# Designing a Minibinder Against a Snail C-type Lectin Domain-Containing Protein

The target is a C-type lectin domain-containing protein from *Pomacea canaliculata*.

Target sequence: MNSVVLTAFAFLLLRECSGQYCRSLWTYYEGSCYIFVNENSNWHDSKSICETLRSHLVEVTSAAENNFVANIVKLHRVTSVWTGLQDFEEDGLFVFSSSLLPLQPTDYSHWQARQPDDGRGGEDCVEIYSSGEWNDNDCDDSRSYPLCEQL

Starting binder: MKELSIEQLKNLLEYYQDILEALEDKKEEGRKKLSKAEIKVFKKEFEQYKDFLTEEDRKEIEEYLSSDEVDNVIEYIKYAIRVIKRLLGM

The two are predicted to dock like this:
Amino acid sequence: MNSVVLTAFAFLLLRECSGQYCRSLWTYYEGSCYIFVNENSNWHDSKSICETLRSHLVEVTSAAENNFVANIVKLHRVTSVWTGLQDFEEDGLFVFSSSLLPLQPTDYSHWQARQPDDGRGGEDCVEIYSSGEWNDNDCDDSRSYPLCEQL
Amino acid sequence: MKELSIEQLKNLLEYYQDILEALEDKKEEGRKKLSKAEIKVFKKEFEQYKDFLTEEDRKEIEEYLSSDEVDNVIEYIKYAIRVIKRLLGM
Repeated sequence: MNSVVLTAFAFLLLRECSGQYCRSLWTYYEGSCYIFVNENSNWHDSKSICETLRSHLVEVTSAAENNFVANIVKLHRVTSVWTGLQDFEEDGLFVFSSSLLPLQPTDYSHWQARQPDDGRGGEDCVEIYSSGEWNDNDCDDSRSYPLCEQL
Repeated sequence: MKELSIEQLKNLLEYYQDILEALEDKKEEGRKKLSKAEIKVFKKEFEQYKDFLTEEDRKEIEEYLSSDEVDNVIEYIKYAIRVIKRLLGM
């Protein structure tokens, strides 16, 4: 006998999380859905993980969203999460990896003091600390965590 | 026993169909294996509902998810899609 058992517990979880606002396991915030992936990875793998989930690395565009992300970092007690910002094509020119549009001077940002810096040169990727501050880091660094966003 | 609404089931179906499409794209691009992080997400999803499945269904899914092969994860997702379609009467 093969039955899909969406018991009261699983049924309630799916109804509360996926059916009204976001897919199961995802957290709703101001029009977007987010999932924290509890496996530290480099930026490239983190981007691939989010794409497998039909999403993208978080793209923070407001102080409210930045505070939400910072709270996720605090909740999971990790050092940082990766965002979709990178400067692959032109050093120091950060681009949102989903839209491929550059971060403009008038856009929201929350850089840590003296950031971004180009201590390594070449590829830098942006992470967000539990403080909400942004840091440009080596994209091959594997100490940060994926945070995926979907509209 | 309460059930998901037809709308909720359709939304779950779209979710699994989207995942299937992403996995098939990775396979078409020549990728054979998923990362540890990707597998962990799929295993975590399975843990949410594994105790509600029959022993037979649980064992089959566990076999698929015991490997990091894209093909095996695709079979897991296809299985989930079949289940949801059954609930929708499709």

All structures and effects described here were computed from modelled interfaces; none was measured in an experiment.

## 1. L4W with V83Y

Given L4W and V83Y together, the model would expect binding that is diminished, so the starting design remained the current lead. Binder Leu4, in a loop near the start of the chain, had rested against target Phe11 and Leu14. Val83, in the last helix, had no lasting contact with the target. With both replacements in place, the model could not settle on a dependable placement for either new side chain. Tryptophan is much bulkier than leucine and may have fitted poorly beside Phe11 and Leu14, but the pair was not separated.

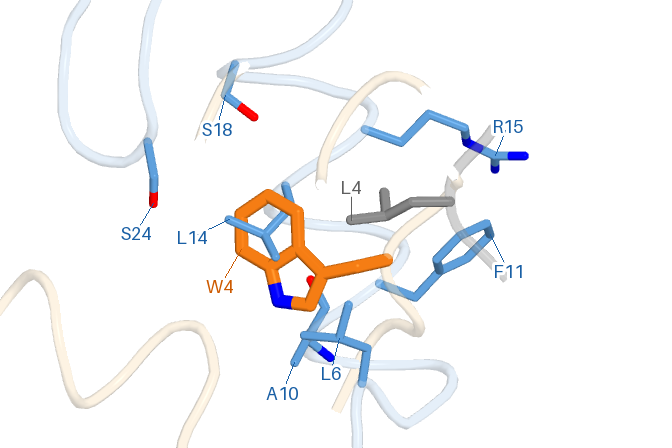
Close-up of L4W, with the variant laid onto the earlier design's pose: old side chain gray, new one orange, and target residues including Leu6, Phe11 and Leu14 blue. In every panel, a dashed line is a polar contact in that particular model; the text goes by what most predictions agree on, which may be fewer bonds.

## 2. L23V with E45N

Against the current lead, the variant carrying L23V and E45N was predicted to lose on affinity, and it was set aside. Both positions sat at the margin of the interface: binder Leu23, in the first helix, grazed target Thr52, and binder Glu45, in the second, grazed target Leu25. No reliable arrangement was predicted for the replacements. Contacts this slight do not explain the loss, and neither replacement can be singled out.

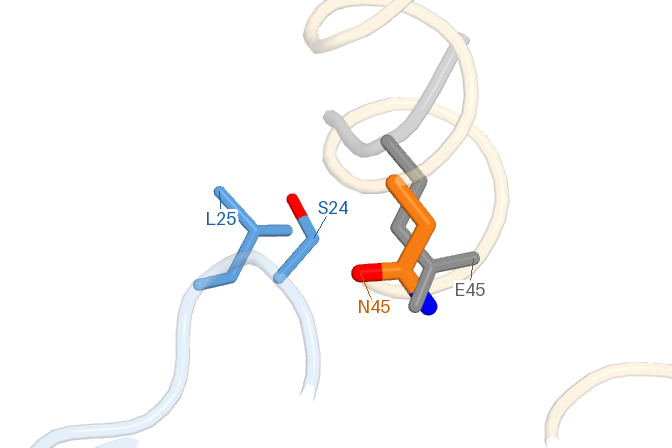
Close-up of E45N, with the variant laid onto the earlier design's pose, beside target residues Ser24 and Leu25.

## 3. R31L

R31L, compared with the current lead, was predicted to reduce affinity for the target by a large margin. The lead was unchanged. Binder Arg31 lies in the loop between the first two helices, where it hydrogen-bonded to target Ser48. The variant had no trustworthy modelled pose. Because this replacement was made alone, the effect belongs to it. A likely reason is that leucine's side chain is purely hydrophobic and cannot replace a hydrogen bond to a serine.

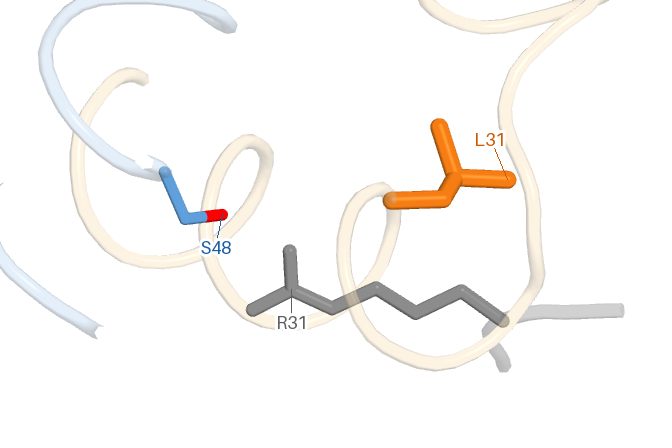
Close-up of R31L, with the variant laid onto the earlier design's pose, beside target residue Ser48.

## 4. V41L with Q48M

It is V41L and Q48M whose consequences are reported here: predicted binding held at about the same level, and the current lead was kept. Both residues are in the second helix. Binder Val41 had touched target Val37 and Leu53; as leucine, it met Ile35 and Leu53. Binder Gln48 had lain against target Leu25, and methionine reached Ser24 as well. The binder also shifted its modelled position. The near tie probably reflects hydrophobic contact being kept at both sites, though opposing effects could also have cancelled.

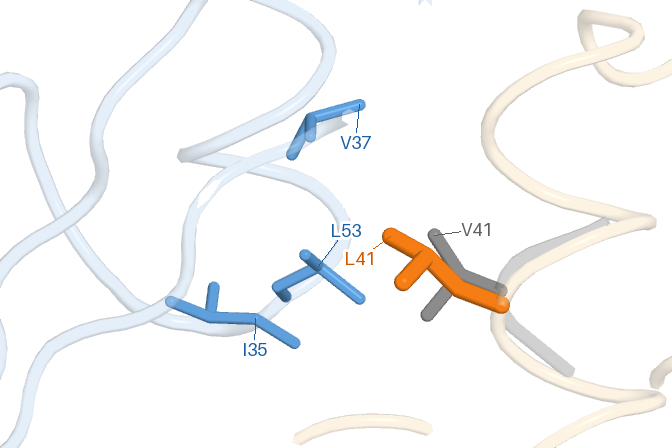
Close-up of V41L, with the old binder laid onto the new pose, beside target residues Ile35, Val37 and Leu53.

## 5. E3D with Y15R

In the variant combining E3D and Y15R, the predicted interaction with the target was greatly weakened, and the current lead stood. Binder Glu3, in the opening loop, had no steady contact to lose. Binder Tyr15, in the first helix, had lain against target Arg23. The model gave no dependable pose for the variant. Placing arginine near Arg23 brings two positive charges together, a plausible cause of the drop, although E3D was present too.

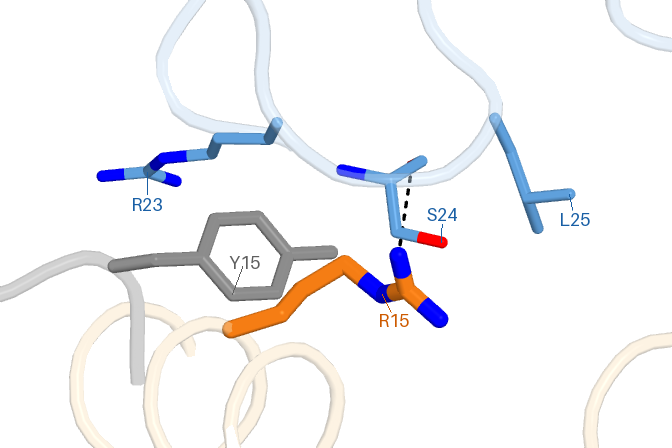
Close-up of Y15R beside target residues Arg23, Ser24 and Leu25.

## 6. L4I

Relative to the current lead, L4I weakened the predicted association with the target, and the lead did not change. This was a lone replacement at the loop position that had contacted target Phe11 and Leu14, and again no firm pose emerged. Leucine and isoleucine are equally greasy and similar in size, so hydrophobicity alone does not account for the loss. Their different shapes may matter, but the contacts do not show how.

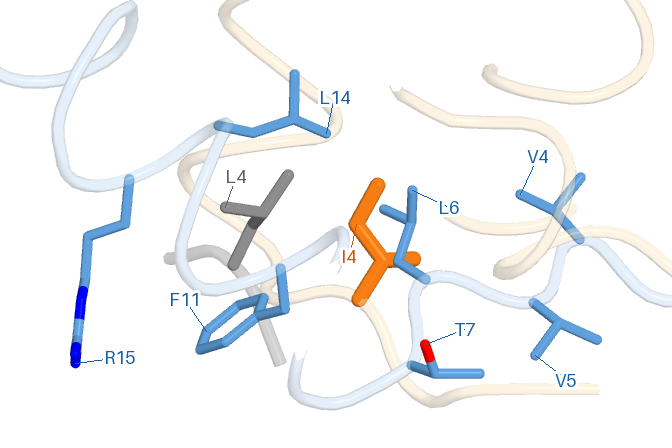
Close-up of L4I, with the variant laid onto the earlier design's pose, beside target residues including Leu6, Phe11 and Leu14.

## 7. V41Y

Given V41Y, the model would expect binding that is improved, and this variant became the current lead. Binder Val41 had touched target Val37 and Leu53. Tyrosine at the same place in the second helix met Leu25, Ile35 and Leu53, and it added a hydrogen bond to Trp26. The replacement was made alone, so the gain is its own. The likely reason is that tyrosine is both large and aromatic, suiting the hydrophobic residues, and also carries a polar hydroxyl.

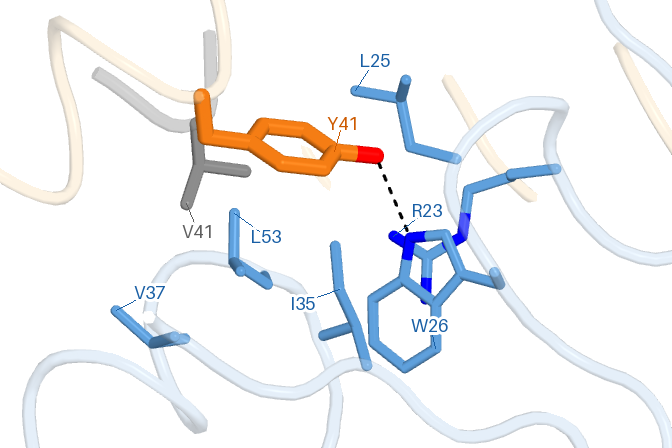
Close-up of V41Y beside target residues including Leu25, Trp26, Ile35 and Leu53.

## 8. Y15E with K44E

Against the current lead, the variant with Y15E and K44E was predicted to win on affinity, and it became the new lead. Binder residue 15 still lay against target Arg23, now as a glutamate. Residue 44, in the second helix, brushed target Leu25 both before and after. The pose moved: binder Leu23 gained contact with target Thr52, while binder Phe52 lost its contact with target Leu12. Opposite charges at Glu15 and Arg23 may have helped, but the pair was tested together, so K44E could have contributed.

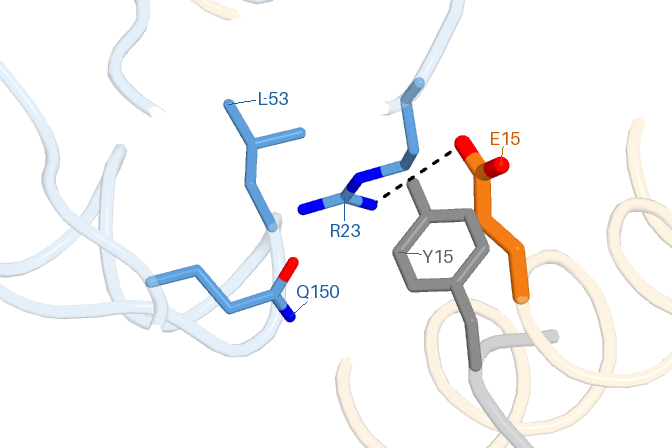
Close-up of Y15E beside target residues Arg23, Leu53 and Gln150.

## 9. K36P with A37G

K36P and A37G, compared with the current lead, were predicted to enhance affinity for the target, and the variant was carried forward as the new lead. Both replacements lie at the start of the second helix, facing target Glu39. Lys36 had formed a salt bridge with Glu39, whereas Pro36 only skimmed it. Gly37 made a backbone hydrogen bond to Glu39 where Ala37 had simply rested against it, and binder Ser35 gained a hydrogen bond to the same residue. Elsewhere, binder Lys40 lost its hydrogen bond to the backbone of target Asn38. The new hydrogen bonds may have made up for the lost salt bridge; which replacement mattered more is unknown.

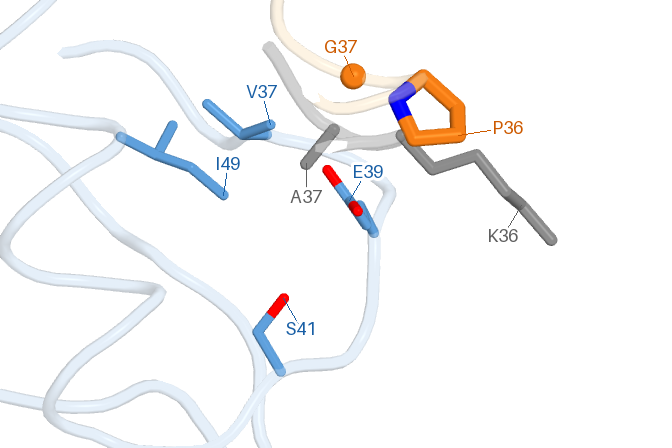
Close-up of K36P and A37G beside target residues Val37, Glu39, Ser41 and Ile49.

## 10. N11D with D18S

It is N11D and D18S whose consequences are reported here: predicted binding worsened, and the current lead remained. Both are in the first helix. Binder Asn11 had lain against target Tyr21, and aspartate lost that contact. Asp18 had met target Arg54 partly through a backbone hydrogen bond; Ser18 still bonded to Arg54, but binder Glu21 lost its salt bridge with that arginine. Binder Tyr41 gained a hydrogen bond to target Arg23. Less negative charge at position 18, beside Arg54, may have contributed.

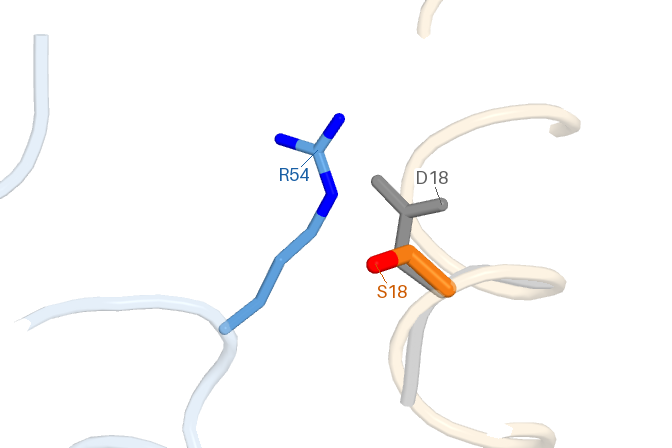
Close-up of D18S, with the old binder laid onto the new pose, beside target residue Arg54.

## 11. E15Y with I19V

In the variant carrying E15Y and I19V, the predicted interaction with the target was weakened, leaving the current lead in place. Tyr15 kept contact with target Arg23 and even added a hydrogen bond. Val19, also in the first helix, still grazed Thr52 and Arg54 but no longer reached Arg23. The pose shifted, costing binder Glu21 its salt bridge with target Arg54 and binder Ala22 its contact with Thr52. Removing Glu15's negative charge near Arg23 is one plausible cause, not separable here from I19V.

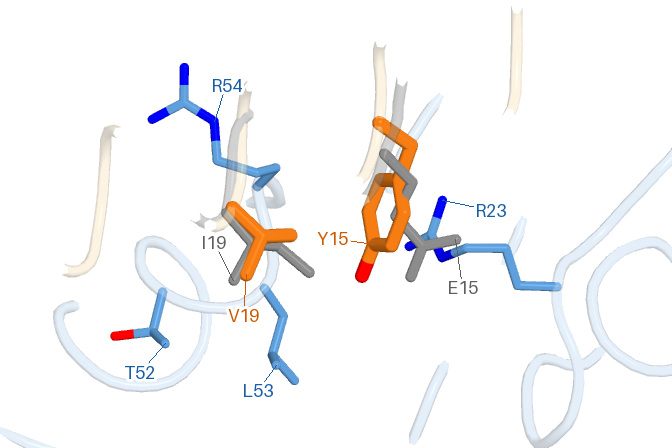
Close-up of E15Y and I19V, with the old binder laid onto the new pose, beside target residues Arg23, Thr52, Leu53 and Arg54.

## 12. N11D with I39L

Relative to the current lead, N11D and I39L weakened the predicted association with the target, and the lead was retained. Asp11 again gave up the contact that Asn11 had made with target Tyr21. Residue 39, in the second helix, had no steady contact with the target in either form. The shifted pose brought binder Tyr49, Phe52 and Val83 against target Leu12, Ala8 and Phe9, respectively, yet these additions did not rescue the prediction. The lost Tyr21 contact may be part of the cost.

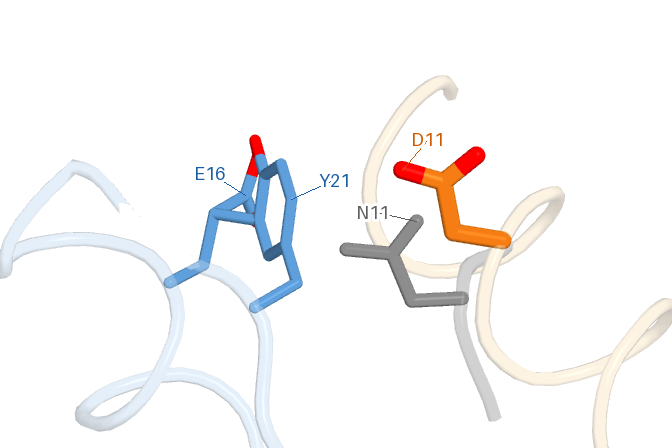
Close-up of N11D, with the old binder laid onto the new pose, beside target residues Glu16 and Tyr21.

## 13. I19V with Q48D

Given I19V and Q48D, the model would expect binding that is diminished, so the current lead stayed. Val19 brushed the same target residues as Ile19: Arg23, Thr52 and Arg54. Gln48 had lain against target Ser24 and Leu25; Asp48 formed a hydrogen bond to Ser24 but lost the contact with Leu25. Around Arg54, binder Asp18 gained a salt bridge as Glu21 lost one. A shorter, charged side chain probably suits Leu25 less well, though I19V may share the blame.

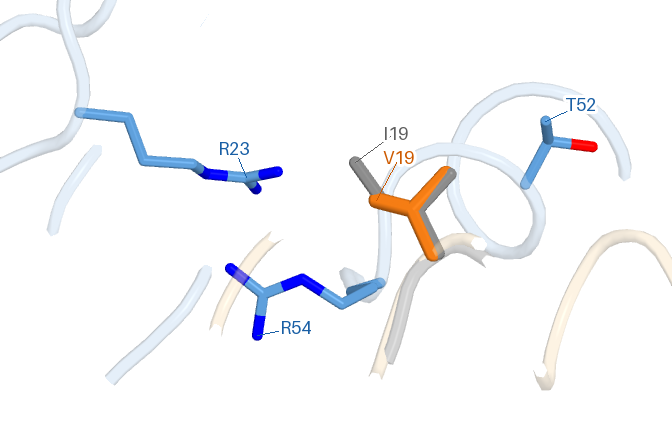
Close-up of I19V beside target residues Arg23, Thr52 and Arg54.

## 14. E15Y with D71S

Against the current lead, the E15Y and D71S variant was predicted to lose on affinity, and it was not carried forward. Tyr15 once more touched and hydrogen-bonded to target Arg23. Residue 71, in the last helix, lacked steady target contact before and after. The pose moved, and binder Glu21 lost its salt bridge with target Arg54, while Phe52 and Val83 picked up contacts with Ala8 and Phe9. As before, the missing negative charge near Arg23 is a reasonable suspect.

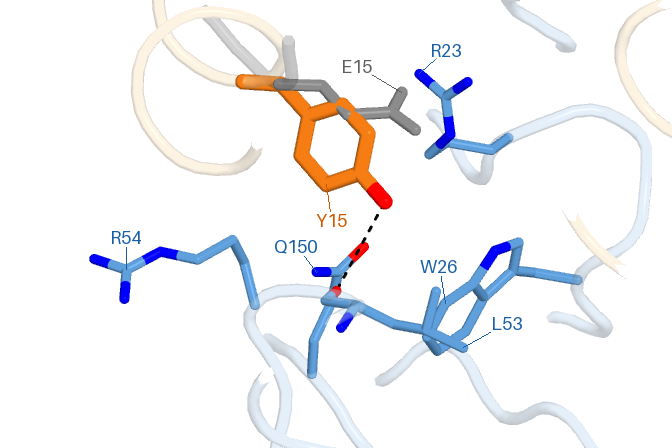
Close-up of E15Y, with the old binder laid onto the new pose, beside target residues including Arg23, Trp26 and Arg54.

## 15. D18S with A22V

D18S and A22V, compared with the current lead, were predicted to reduce affinity for the target, and the lead held its place. Ser18 kept a hydrogen bond to target Arg54. Ala22, one turn further along the first helix, had touched Thr52 and Arg54, but Val22 touched only Thr52. Binder Glu15 gained a salt bridge with Arg54 as Glu21 lost its own. Reduced negative charge near Arg54 could again be involved, but the larger valine is an equally open possibility.

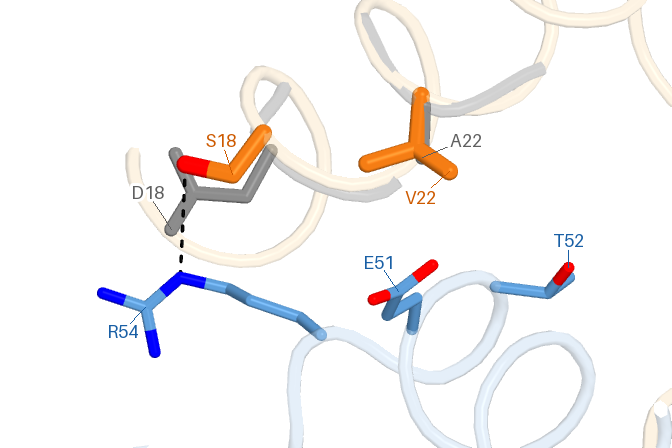
Close-up of D18S and A22V, with the old binder laid onto the new pose, beside target residues Glu51, Thr52 and Arg54.

## 16. N11D with I19V

It is N11D and I19V whose consequences are reported here: predicted binding worsened, and the current lead was untouched. Asp11 only skimmed target Tyr21, where Asn11 had made fuller contact. Val19 retained the light touches of Ile19 on Arg23, Thr52 and Arg54. The thinner contact with Tyr21 may explain part of the loss, but the two replacements cannot be disentangled from this variant.

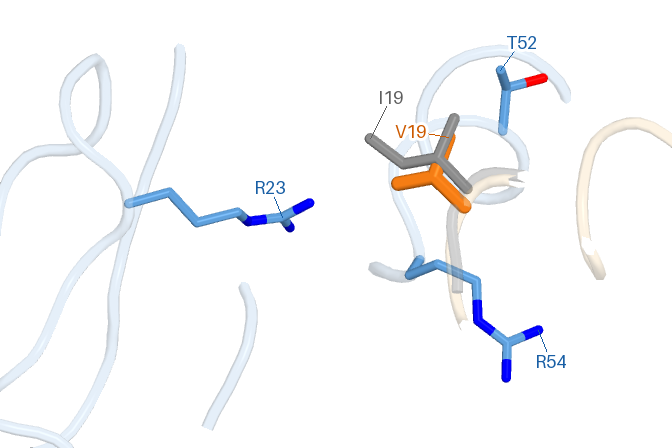
Close-up of I19V beside target residues Arg23, Thr52 and Arg54.

## 17. I19V

In the I19V variant, the predicted interaction with the target was weakened, and the current lead was kept. Here the replacement stood alone, so the loss is its own. Yet Val19 grazed the same residues as Ile19: target Arg23, Thr52 and Arg54. Valine is slightly smaller and less hydrophobic, which may matter, but the contacts themselves do not explain the result.

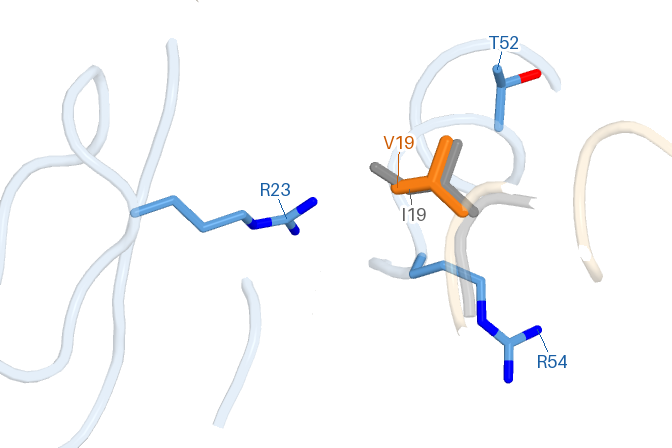
Close-up of I19V beside target residues Arg23, Thr52 and Arg54.

## The final design

The best design overall was the lead established by K36P and A37G, which also carries V41Y, Y15E and K44E. Its binding was predicted to be far better than that of the starting design.

Final binder: MKELSIEQLKNLLEEYQDILEALEDKKEEGRKKLSPGEIKYFKEEFEQYKDFLTEEDRKEIEEYLSSDEVDNVIEYIKYAIRVIKRLLGM

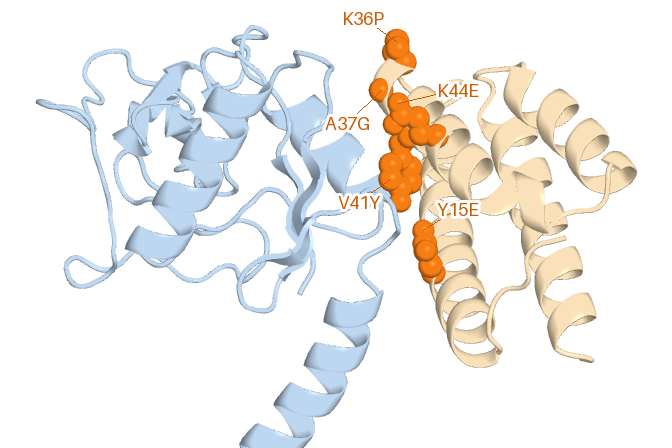
The whole final complex, with the target pale blue, the binder pale orange, and the side chains that differ from the start shown as orange spheres.

## What this target wants from a binder

The predictions favor a binder whose first two helices carry most of the interface. The clearest lesson is at position 41, facing target Leu25, Trp26, Ile35 and Leu53: a large aromatic side chain with a polar group, tyrosine, was preferred to valine. Leucine there, tested with Q48M, brought no clear change.

Near target Arg23 and Arg54, the predictions favor negative charge. Glutamate at position 15 fared better than tyrosine, and arginine did very poorly, though every test there included a second replacement. Asp18 and Glu21 both face Arg54, and replacing Asp18 with serine accompanied losses each time, never in isolation.

At position 31, the predictions favor arginine, which can hydrogen-bond to target Ser48; a hydrophobic leucine is best avoided. Beside target Glu39, the Pro36 and Gly37 pair was favored together, with hydrogen bonds from Gly37's backbone and from Ser35.

Smaller details also seem to count. Asparagine at 11, against target Tyr21, looks preferable to aspartate, though always judged in company. Isoleucine at 19 was favored over valine even when tested alone. At 48, a side chain that can lie along Leu25 appears safer than a short, charged one. In the starting design, Leu4 was preferred to isoleucine, but it is not a main contact in the final interface. Finally, an added contact is no guarantee: several variants gained hydrogen bonds or hydrophobic contacts and were still predicted to bind less well.